Mutating a nanobody against a PqqD family protein

The target was a PqqD family protein from a Paludibacteraceae bacterium.

Target sequence: MKIRIKSDIALSKTGFVFNPQTGESFSLNPMGSEIFCLLRDGFSTEEVVKIITDRFDVSAHSFSTDLDDFVAMLRRYELTDEA

Starting nanobody, numbered sequentially like the target: QVQLVESGGGVVQTGDSLMLSCTVSGHTSSIDAVGWFRQTPRKQREFVAAIRWSGGSTIYGNSVKGRFTVSRDNAKNMVYLRMNSLKPEDTAVYFCAVAVEYYFGLITISPFSYWGQGTQVTVSS

Backbone model:
């Protein structure tokens, strides 16, 4: 599944994300920041699972669940074009 | 759980400096960062600055970079925003907020979810 990140969302080098339209903000750890960038670059969630599990010792099933929850959080904070 | 109290707001002139304080109390063990935000009527809340609770790294919004400094005093659980070279467009209610960690496996996300009451800063031309 591809996730459309709004084009005006800012991500800092230190992992801070700012939505100028809603005023919502949060921070991400290095893995969260990398996943956010992959989604913004147009990788599907399936591609992100493959990329991350190739680099880290985590199961594809477990990480896929975590990624789905992370994406749900991004939607809650209106960082996707579905709102 | 986490309580935030801002202080230090007031009315100042263009070019003045002002320092805001944020006292952080309550359950602080999962705090990732403290941030400063500001809001004017009819606009969404704007990010101003933030500082990591551990390690002390900082980030600034573009409109305040070079003029504002965020810092903290861990012994007192206080975070400060020093505002120099104030302009009328800095007029707003200033809020401090705490970002608290949530974990999804290896992914950590910390929304700014606890907010102070706000303190008014007014910069006269």
């Amino acid at each position: 599944m591809k996730i459309r990140i709004k084009s005006d969302i800012a991500l800092s080098k230190t992992g801070f994300v700012f939505n100028p339209q809603t005023g919502e903000s949060f921070s991400l750890n290095p893995m969260g920041s990398e996943i956010f960038c992959l989604l913004r670059d147009g990788f599907s969630t399936e591609e992100v699972v493959k990329i991350i599990t190739d680099r880290f010792d985590v199961s594809a099933h477990s990480f896929s669940t975590d990624l789905d929850d992370f994406v749900a959080m991004l939607r809650r904070y209106e960082l996707t074009d579905e709102a | 759980q986490v309580q935030l109290v801002e202080s230090g707001g007031g009315v100042v002139q263009t070019g003045d400096s002002l320092m805001l304080s944020c006292t952080v109390s309550g359950h602080t063990s999962s705090i990732d960062a403290v941030g400063w935000f500001r809001q004017t009527p009819r606009k969404q809340r704007e990010f101003v600055a933030a500082i990591r609770w551990s390690g002390g790294s900082t980030i600034y919004g573009n409109s305040v970079k070079g003029r504002f400094t965020v810092s903290r005093d861990n012994a007192k659980n206080m975070v400060y925003l020093r505002m120099n070279s104030l302009k009328p467009e800095d007029t707003a209610v200033y809020f401090c907020a705490v970002a608290v960690e949530y974990y999804f496996g290896l992914i950590t996300i910390s929304p700014f979810s606890y907010w102070g009451q706000g303190t008014q800063v007014t910069v006269s031309s």

None of these nanobodies was made or assayed, and all structures and effects on binding are computed predictions.

The first mutant, Gly105Asn in the nanobody's CDR3 loop, was predicted to impair binding. Glycine had only grazed the target's Asp66, whereas asparagine packed against it and formed a hydrogen bond. However, the nanobody's Thr108 lost a hydrogen bond to target Asn29, suggesting that the loop accommodated the new side chain at a cost.

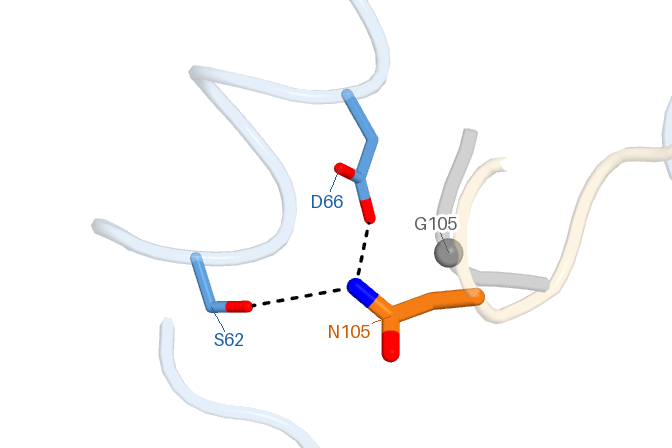
Gly105Asn near target Ser62 and Asp66, with the old side chain gray, the new one orange and target residues blue. In every panel, a dashed line is a polar contact in that particular model; the description keeps to bonds found in a majority of the models.

Asp32His, in CDR1, was predicted to be very harmful. Aspartate had hydrogen-bonded to the target's Ser27, and with histidine no reliable complex emerged. The bulkier ring may have fitted poorly in place of the small carboxylate.

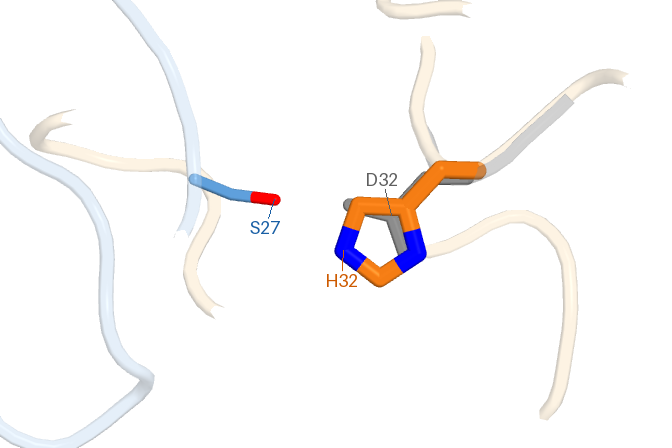
Asp32His near target Ser27, overlaid on the earlier design's pose.

Gly105Pro was predicted to impair binding severely. The light touch on target Asp66 gave way to an uncertain binding pose. Glycine permits backbone angles that other residues disfavor, proline especially, so CDR3 may have needed that freedom.

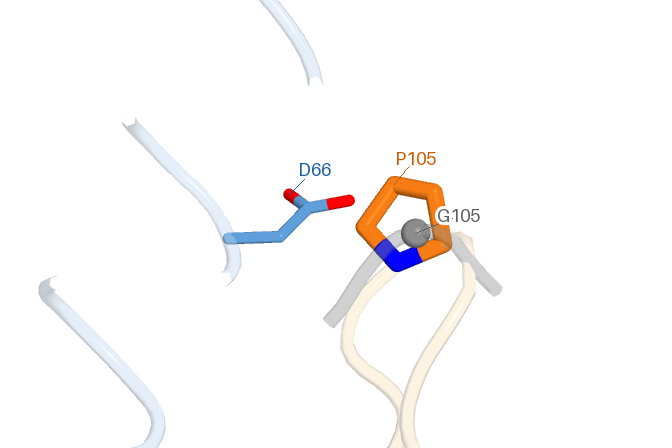
Gly105Pro beside target Asp66.

In CDR2, Arg52Ser was predicted to be harmful. Arginine had packed against the target's Phe16 and hydrogen-bonded to Ser27 and the backbone of Thr14. Serine, probably too short to reach, made no lasting contact, and the nanobody's Ala33 also lost its packing with Phe16.

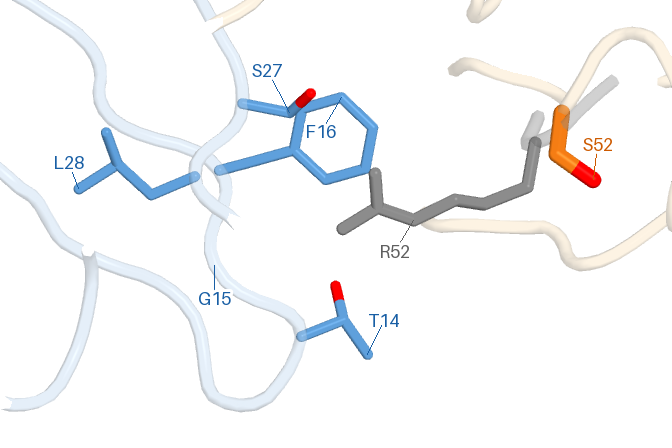
Arg52Ser with target Thr14, Phe16, Ser27 and their neighbors.

The CDR3 swap Leu106Ile was predicted to be harmless but no real help. Isoleucine kept leucine's backbone hydrogen bond to target Asn29 and its packing on Met31 and Val58. Both it and the adjacent Ile107 gained contact with target Phe63, to no evident benefit, and the starting design remained the running best.

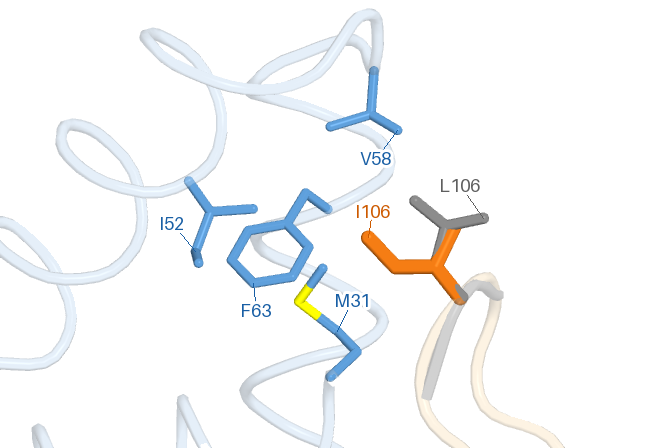
Leu106Ile among target Met31, Ile52, Val58 and Phe63.

Together, Asp32Tyr and Arg52Leu were predicted to impair binding. Tyrosine packed against the target's Ser27 instead of hydrogen-bonding to it, while leucine kept none of arginine's contacts. On target Phe16, the nanobody's Phe47 gained packing and Ala33 lost it. The missing polar contacts may have mattered, but the effects of the two swaps could not be separated.

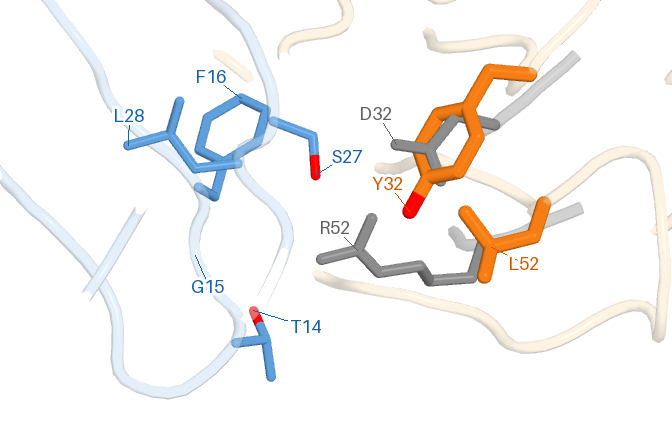
Asp32Tyr and Arg52Leu near target Thr14, Phe16 and Ser27.

Ala33Leu in CDR1, combined with Leu106Ser, was predicted to improve binding, and this mutant became the running best. Alanine had packed on target Phe16, whereas Leu33 only brushed Phe16 and Ser27. Ser106 kept the backbone bond to target Asn29 but gave up Met31 and Val58.

Elsewhere, the nanobody's Phe47 replaced Ala50 against target Phe16, and its Arg45 bonded to the backbone of target Gly23, while its Asp32 and Gln44 lost hydrogen bonds. The nanobody may have settled differently on the target, but the contacts did not show which swap was responsible.

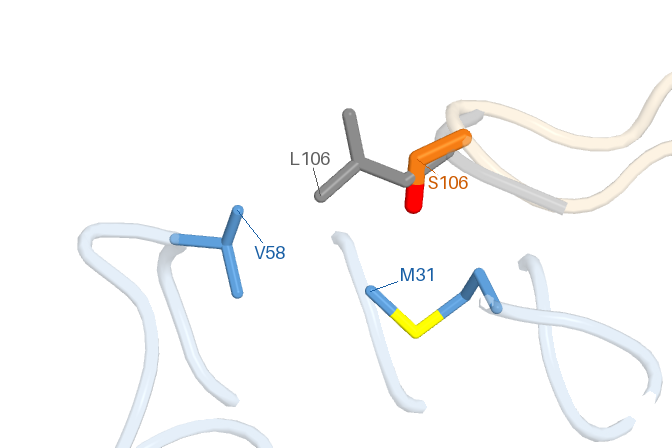
Leu106Ser near target Met31 and Val58.

Phe104Pro, in CDR3 of this new running best, was predicted to be very harmful. The phenyl ring had lain against Asp66, Asp69, Phe70 and Met73 on a target helix, and the mutant had no dependable pose. Proline probably both left that surface uncovered and constrained the loop.

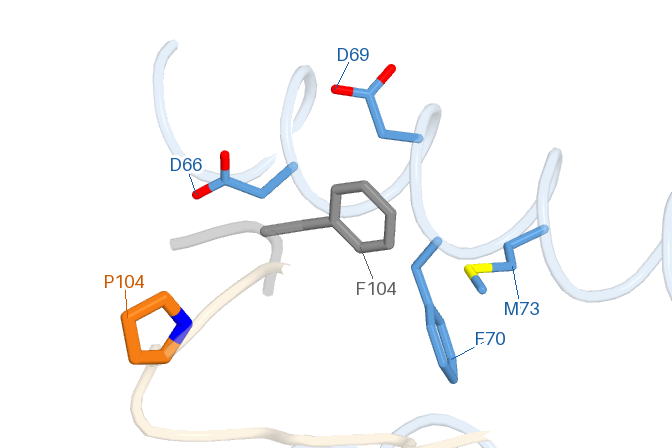
Phe104Pro overlaid on the earlier pose, with target Asp66, Asp69, Phe70 and Met73.

A swap further along CDR3, Ser110Arg, was predicted to impair binding. Arginine preserved serine's main-chain hydrogen bond with the target's Ser27 and added packing there, but the nanobody's Pro111 lost contact with target Met73. A long side chain may have disturbed the fit along this target strand.

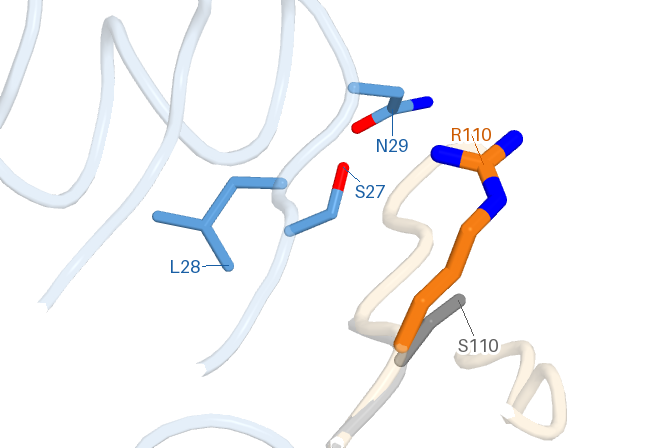
Ser110Arg beside target Ser27, Leu28 and Asn29.

The CDR3 pair Ile107Val and Phe112Gln was predicted to impair binding greatly. Ile107 had packed on the target's Ile35, Asp66 and Phe70. Phe112 had covered target Phe16, Ser25 and Phe26 while pairing with the Ser25 backbone. The mutant could not be placed with confidence, plausibly because both swaps removed nonpolar surface, though either might have dominated.

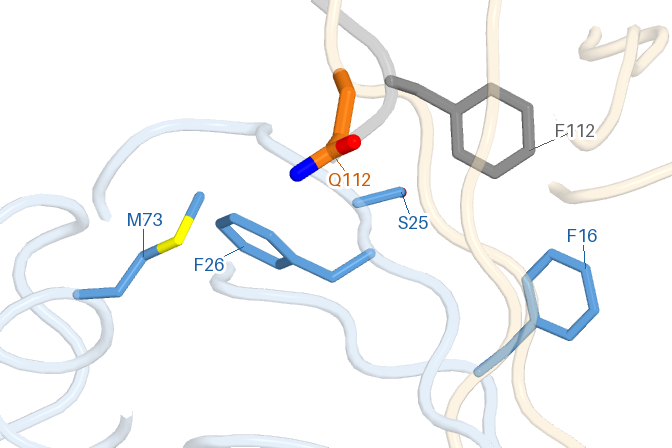
Phe112Gln overlaid on the earlier pose, with target Phe16, Ser25, Phe26 and Met73.

Arg52Gly was predicted to be harmful. In the running best, arginine only skimmed the target's Ser27, and glycine made no persistent contact. So small a loss did not explain the outcome, and arginine may also have supported the nanobody's own loops.

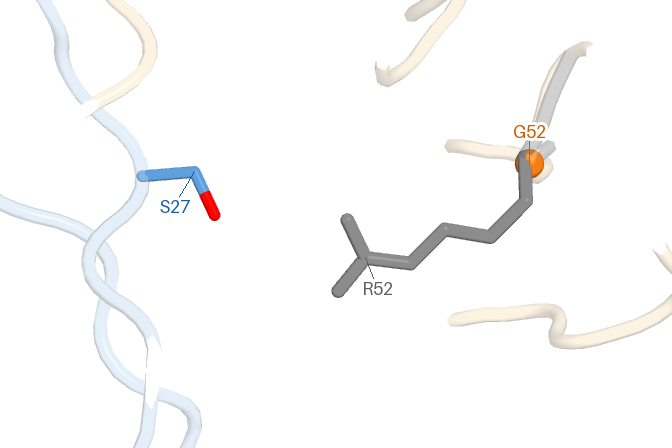
Arg52Gly near target Ser27.

Combining Ile107Val with Pro111Ser was predicted to be very harmful. Besides shortening residue 107, this removed a CDR3 proline that had rested against the target's Met73 and Tyr77, and the pose became unreliable. Reduced packing and a looser loop were possible causes. Ile107Val was never tried alone, so its share remained unknown.

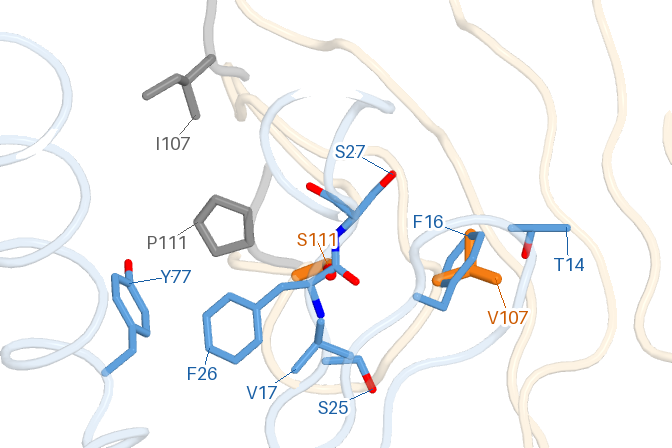
Ile107Val and Pro111Ser overlaid on the earlier pose, with target residues including Phe16, Phe26 and Tyr77.

Ser106Glu was predicted to leave binding about the same, and Ser106 was retained. Glutamate kept the backbone bond to target Asn29 and added packing on Met31, while the nanobody's Arg45 lost its bond to target Gly23. Position 106 seemed to contribute mainly through its backbone, which would explain its tolerance of very different side chains.

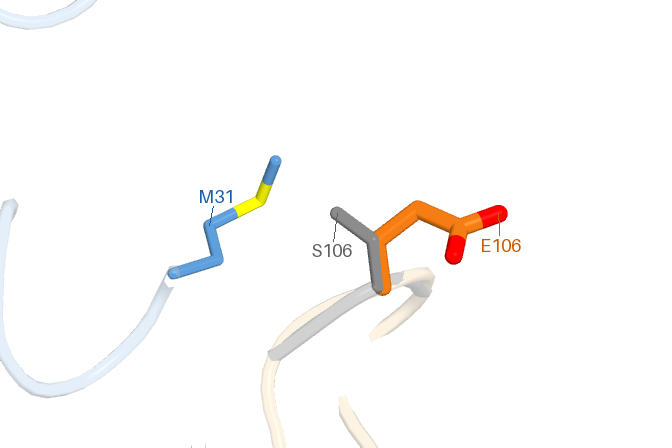
Ser106Glu beside target Met31.

Thr108Leu, also in CDR3, was predicted to be helpful and was carried forward. Leucine preserved the backbone hydrogen bonds and packing with the target's Asn29, but lacked threonine's side-chain hydrogen bond. The bond from nanobody Arg45 to target Gly23 also disappeared. The contacts offered no clear reason for the gain, although leucine may have covered Asn29 better or suited the loop's shape.

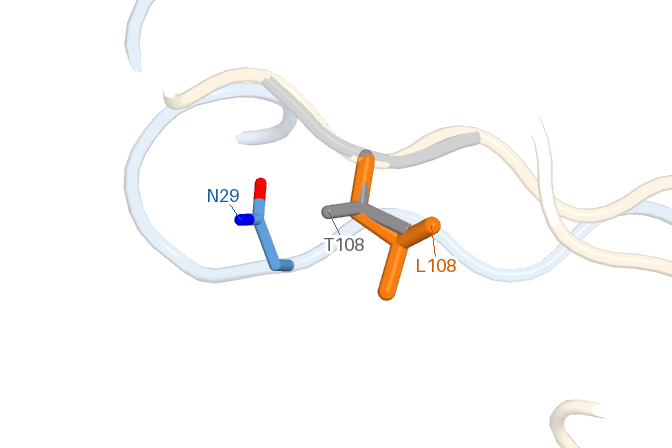
Thr108Leu against target Asn29.

The next mutant, Phe112Tyr, was predicted to improve binding and became the running best. Tyrosine kept the main-chain bond with target Ser25 and the packing on Ser25 and Phe26, but no longer packed on Phe16. The nanobody's framework residue Phe37 gained contact with that target ring as Ile59 lost it. The added hydroxyl formed no hydrogen bond to the target, so the benefit may have come from this repacking.

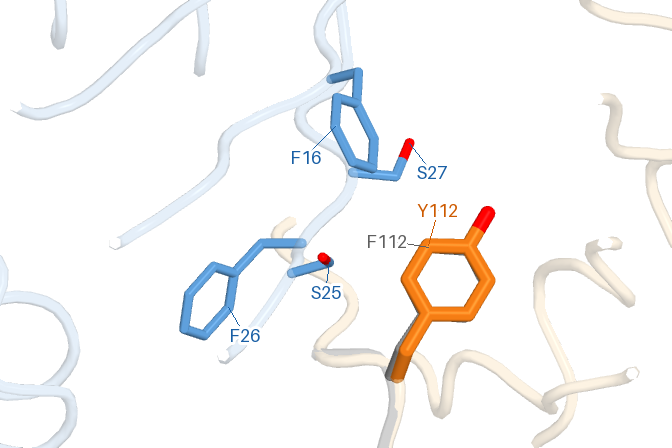
Phe112Tyr with target Phe16, Ser25, Phe26 and Ser27.

At the same position, Tyr112Val was predicted to impair binding sharply. The backbone bond survived, but packing on the target's Ser25 and Phe26 vanished. The nanobody's Phe37, Gln44 and Phe47 lost contacts with target Ser25, Phe18 and Phe16, respectively, while its Gln44 and Trp115 found new ones. An aromatic ring apparently filled space that valine could not, helping to seat the framework.

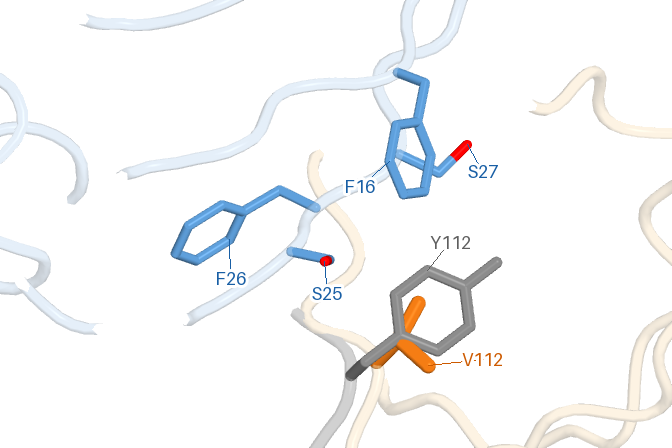
Tyr112Val with target Phe16, Ser25, Phe26 and Ser27.

Tyr103Asp, in CDR3, was predicted to be very harmful. Neither residue made steady contact with the target, so the effect was presumably indirect. The neighboring Phe104 lost its packing on target Asp66, although Ser106 and Ile107 gained contacts with target Met31 and Phe63. Tyrosine may have braced the loop, or the new negative charge may have been unwelcome near the target's acidic helix.

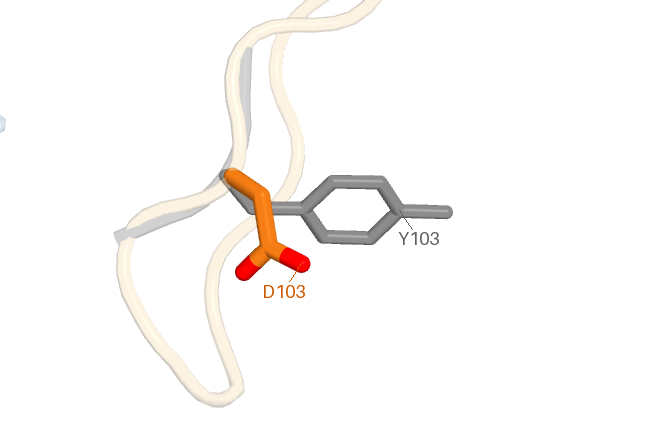
Tyr103Asp, with no target residue near enough to be drawn.

Leu108Thr was predicted to impair binding. Threonine regained its side-chain hydrogen bond to the target's Asn29, and the other contacts with that residue persisted. Leucine was thus favored with either phenylalanine or tyrosine at 112. A hydrogen bond need not repay the cost of stripping water from its partners, which may have been the case here.

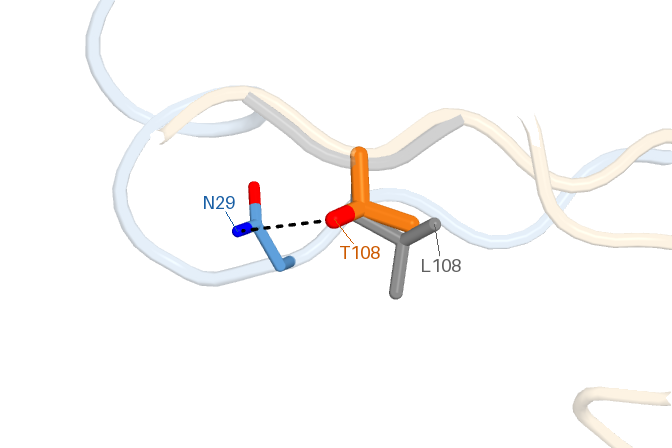
Leu108Thr against target Asn29.

Leu33Ala was predicted to be very harmful. Leucine had made only glancing contact with target Ser27, and alanine made none that lasted, too little change to account for the effect. This swap isolated position 33 and suggested that Leu33 had contributed to the earlier gain alongside Ser106, perhaps by supporting the nanobody's loops.

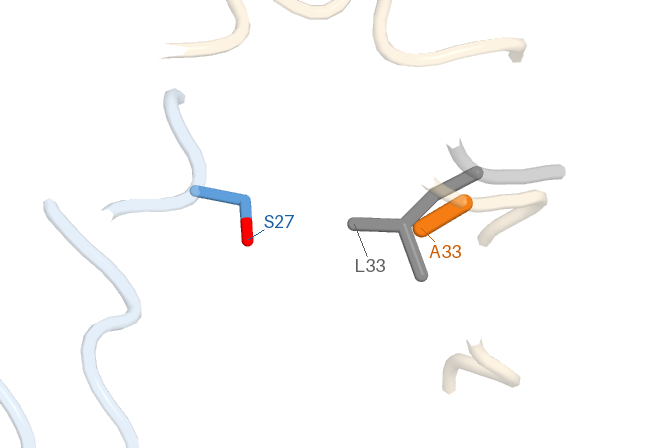
Leu33Ala near target Ser27.

The best design overall carried Ala33Leu, Leu106Ser, Thr108Leu and Phe112Tyr. It had a confidently modelled interface and was predicted to bind far better than the starting nanobody.

Final sequence: QVQLVESGGGVVQTGDSLMLSCTVSGHTSSIDLVGWFRQTPRKQREFVAAIRWSGGSTIYGNSVKGRFTVSRDNAKNMVYLRMNSLKPEDTAVYFCAVAVEYYFGSILISPYSYWGQGTQVTVSS

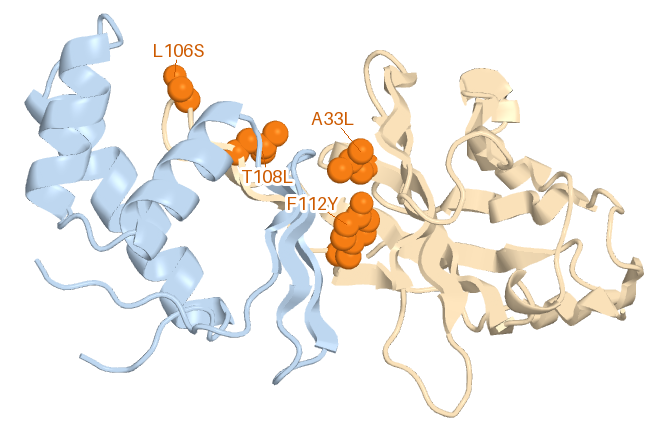
The final complex, with the target pale blue, the nanobody pale orange and side chains that differ from the start as orange spheres.

For this target, the predictions favored a CDR3 whose backbone hydrogen-bonded to target Asn29, Ser27 and Ser25 through nanobody positions 106, 108, 110 and 112. Position 106 accepted varied side chains, 108 did better with leucine than threonine, and 110 with serine than arginine. Position 112 called for an aromatic ring, preferably tyrosine.

Around that backbone, the favored designs set the nanobody's Tyr102, Phe104, Ile107, Ile109 and Pro111 against a largely hydrophobic target surface that included Phe26, Ile35, Phe70, Met73 and Tyr77. The framework's Phe37 and Phe47 covered target Phe16. The predictions also favored keeping the nanobody's Leu33, Arg52, Tyr103 and Gly105, despite their scant direct contact.

They argued against proline at 104 or 105, histidine at 32, aspartate at 103, and smaller or more polar replacements for the CDR3 packing residues. Nor did they reward side-chain hydrogen bonds for their own sake, since those gained at 105 and 108 came with weaker predicted binding.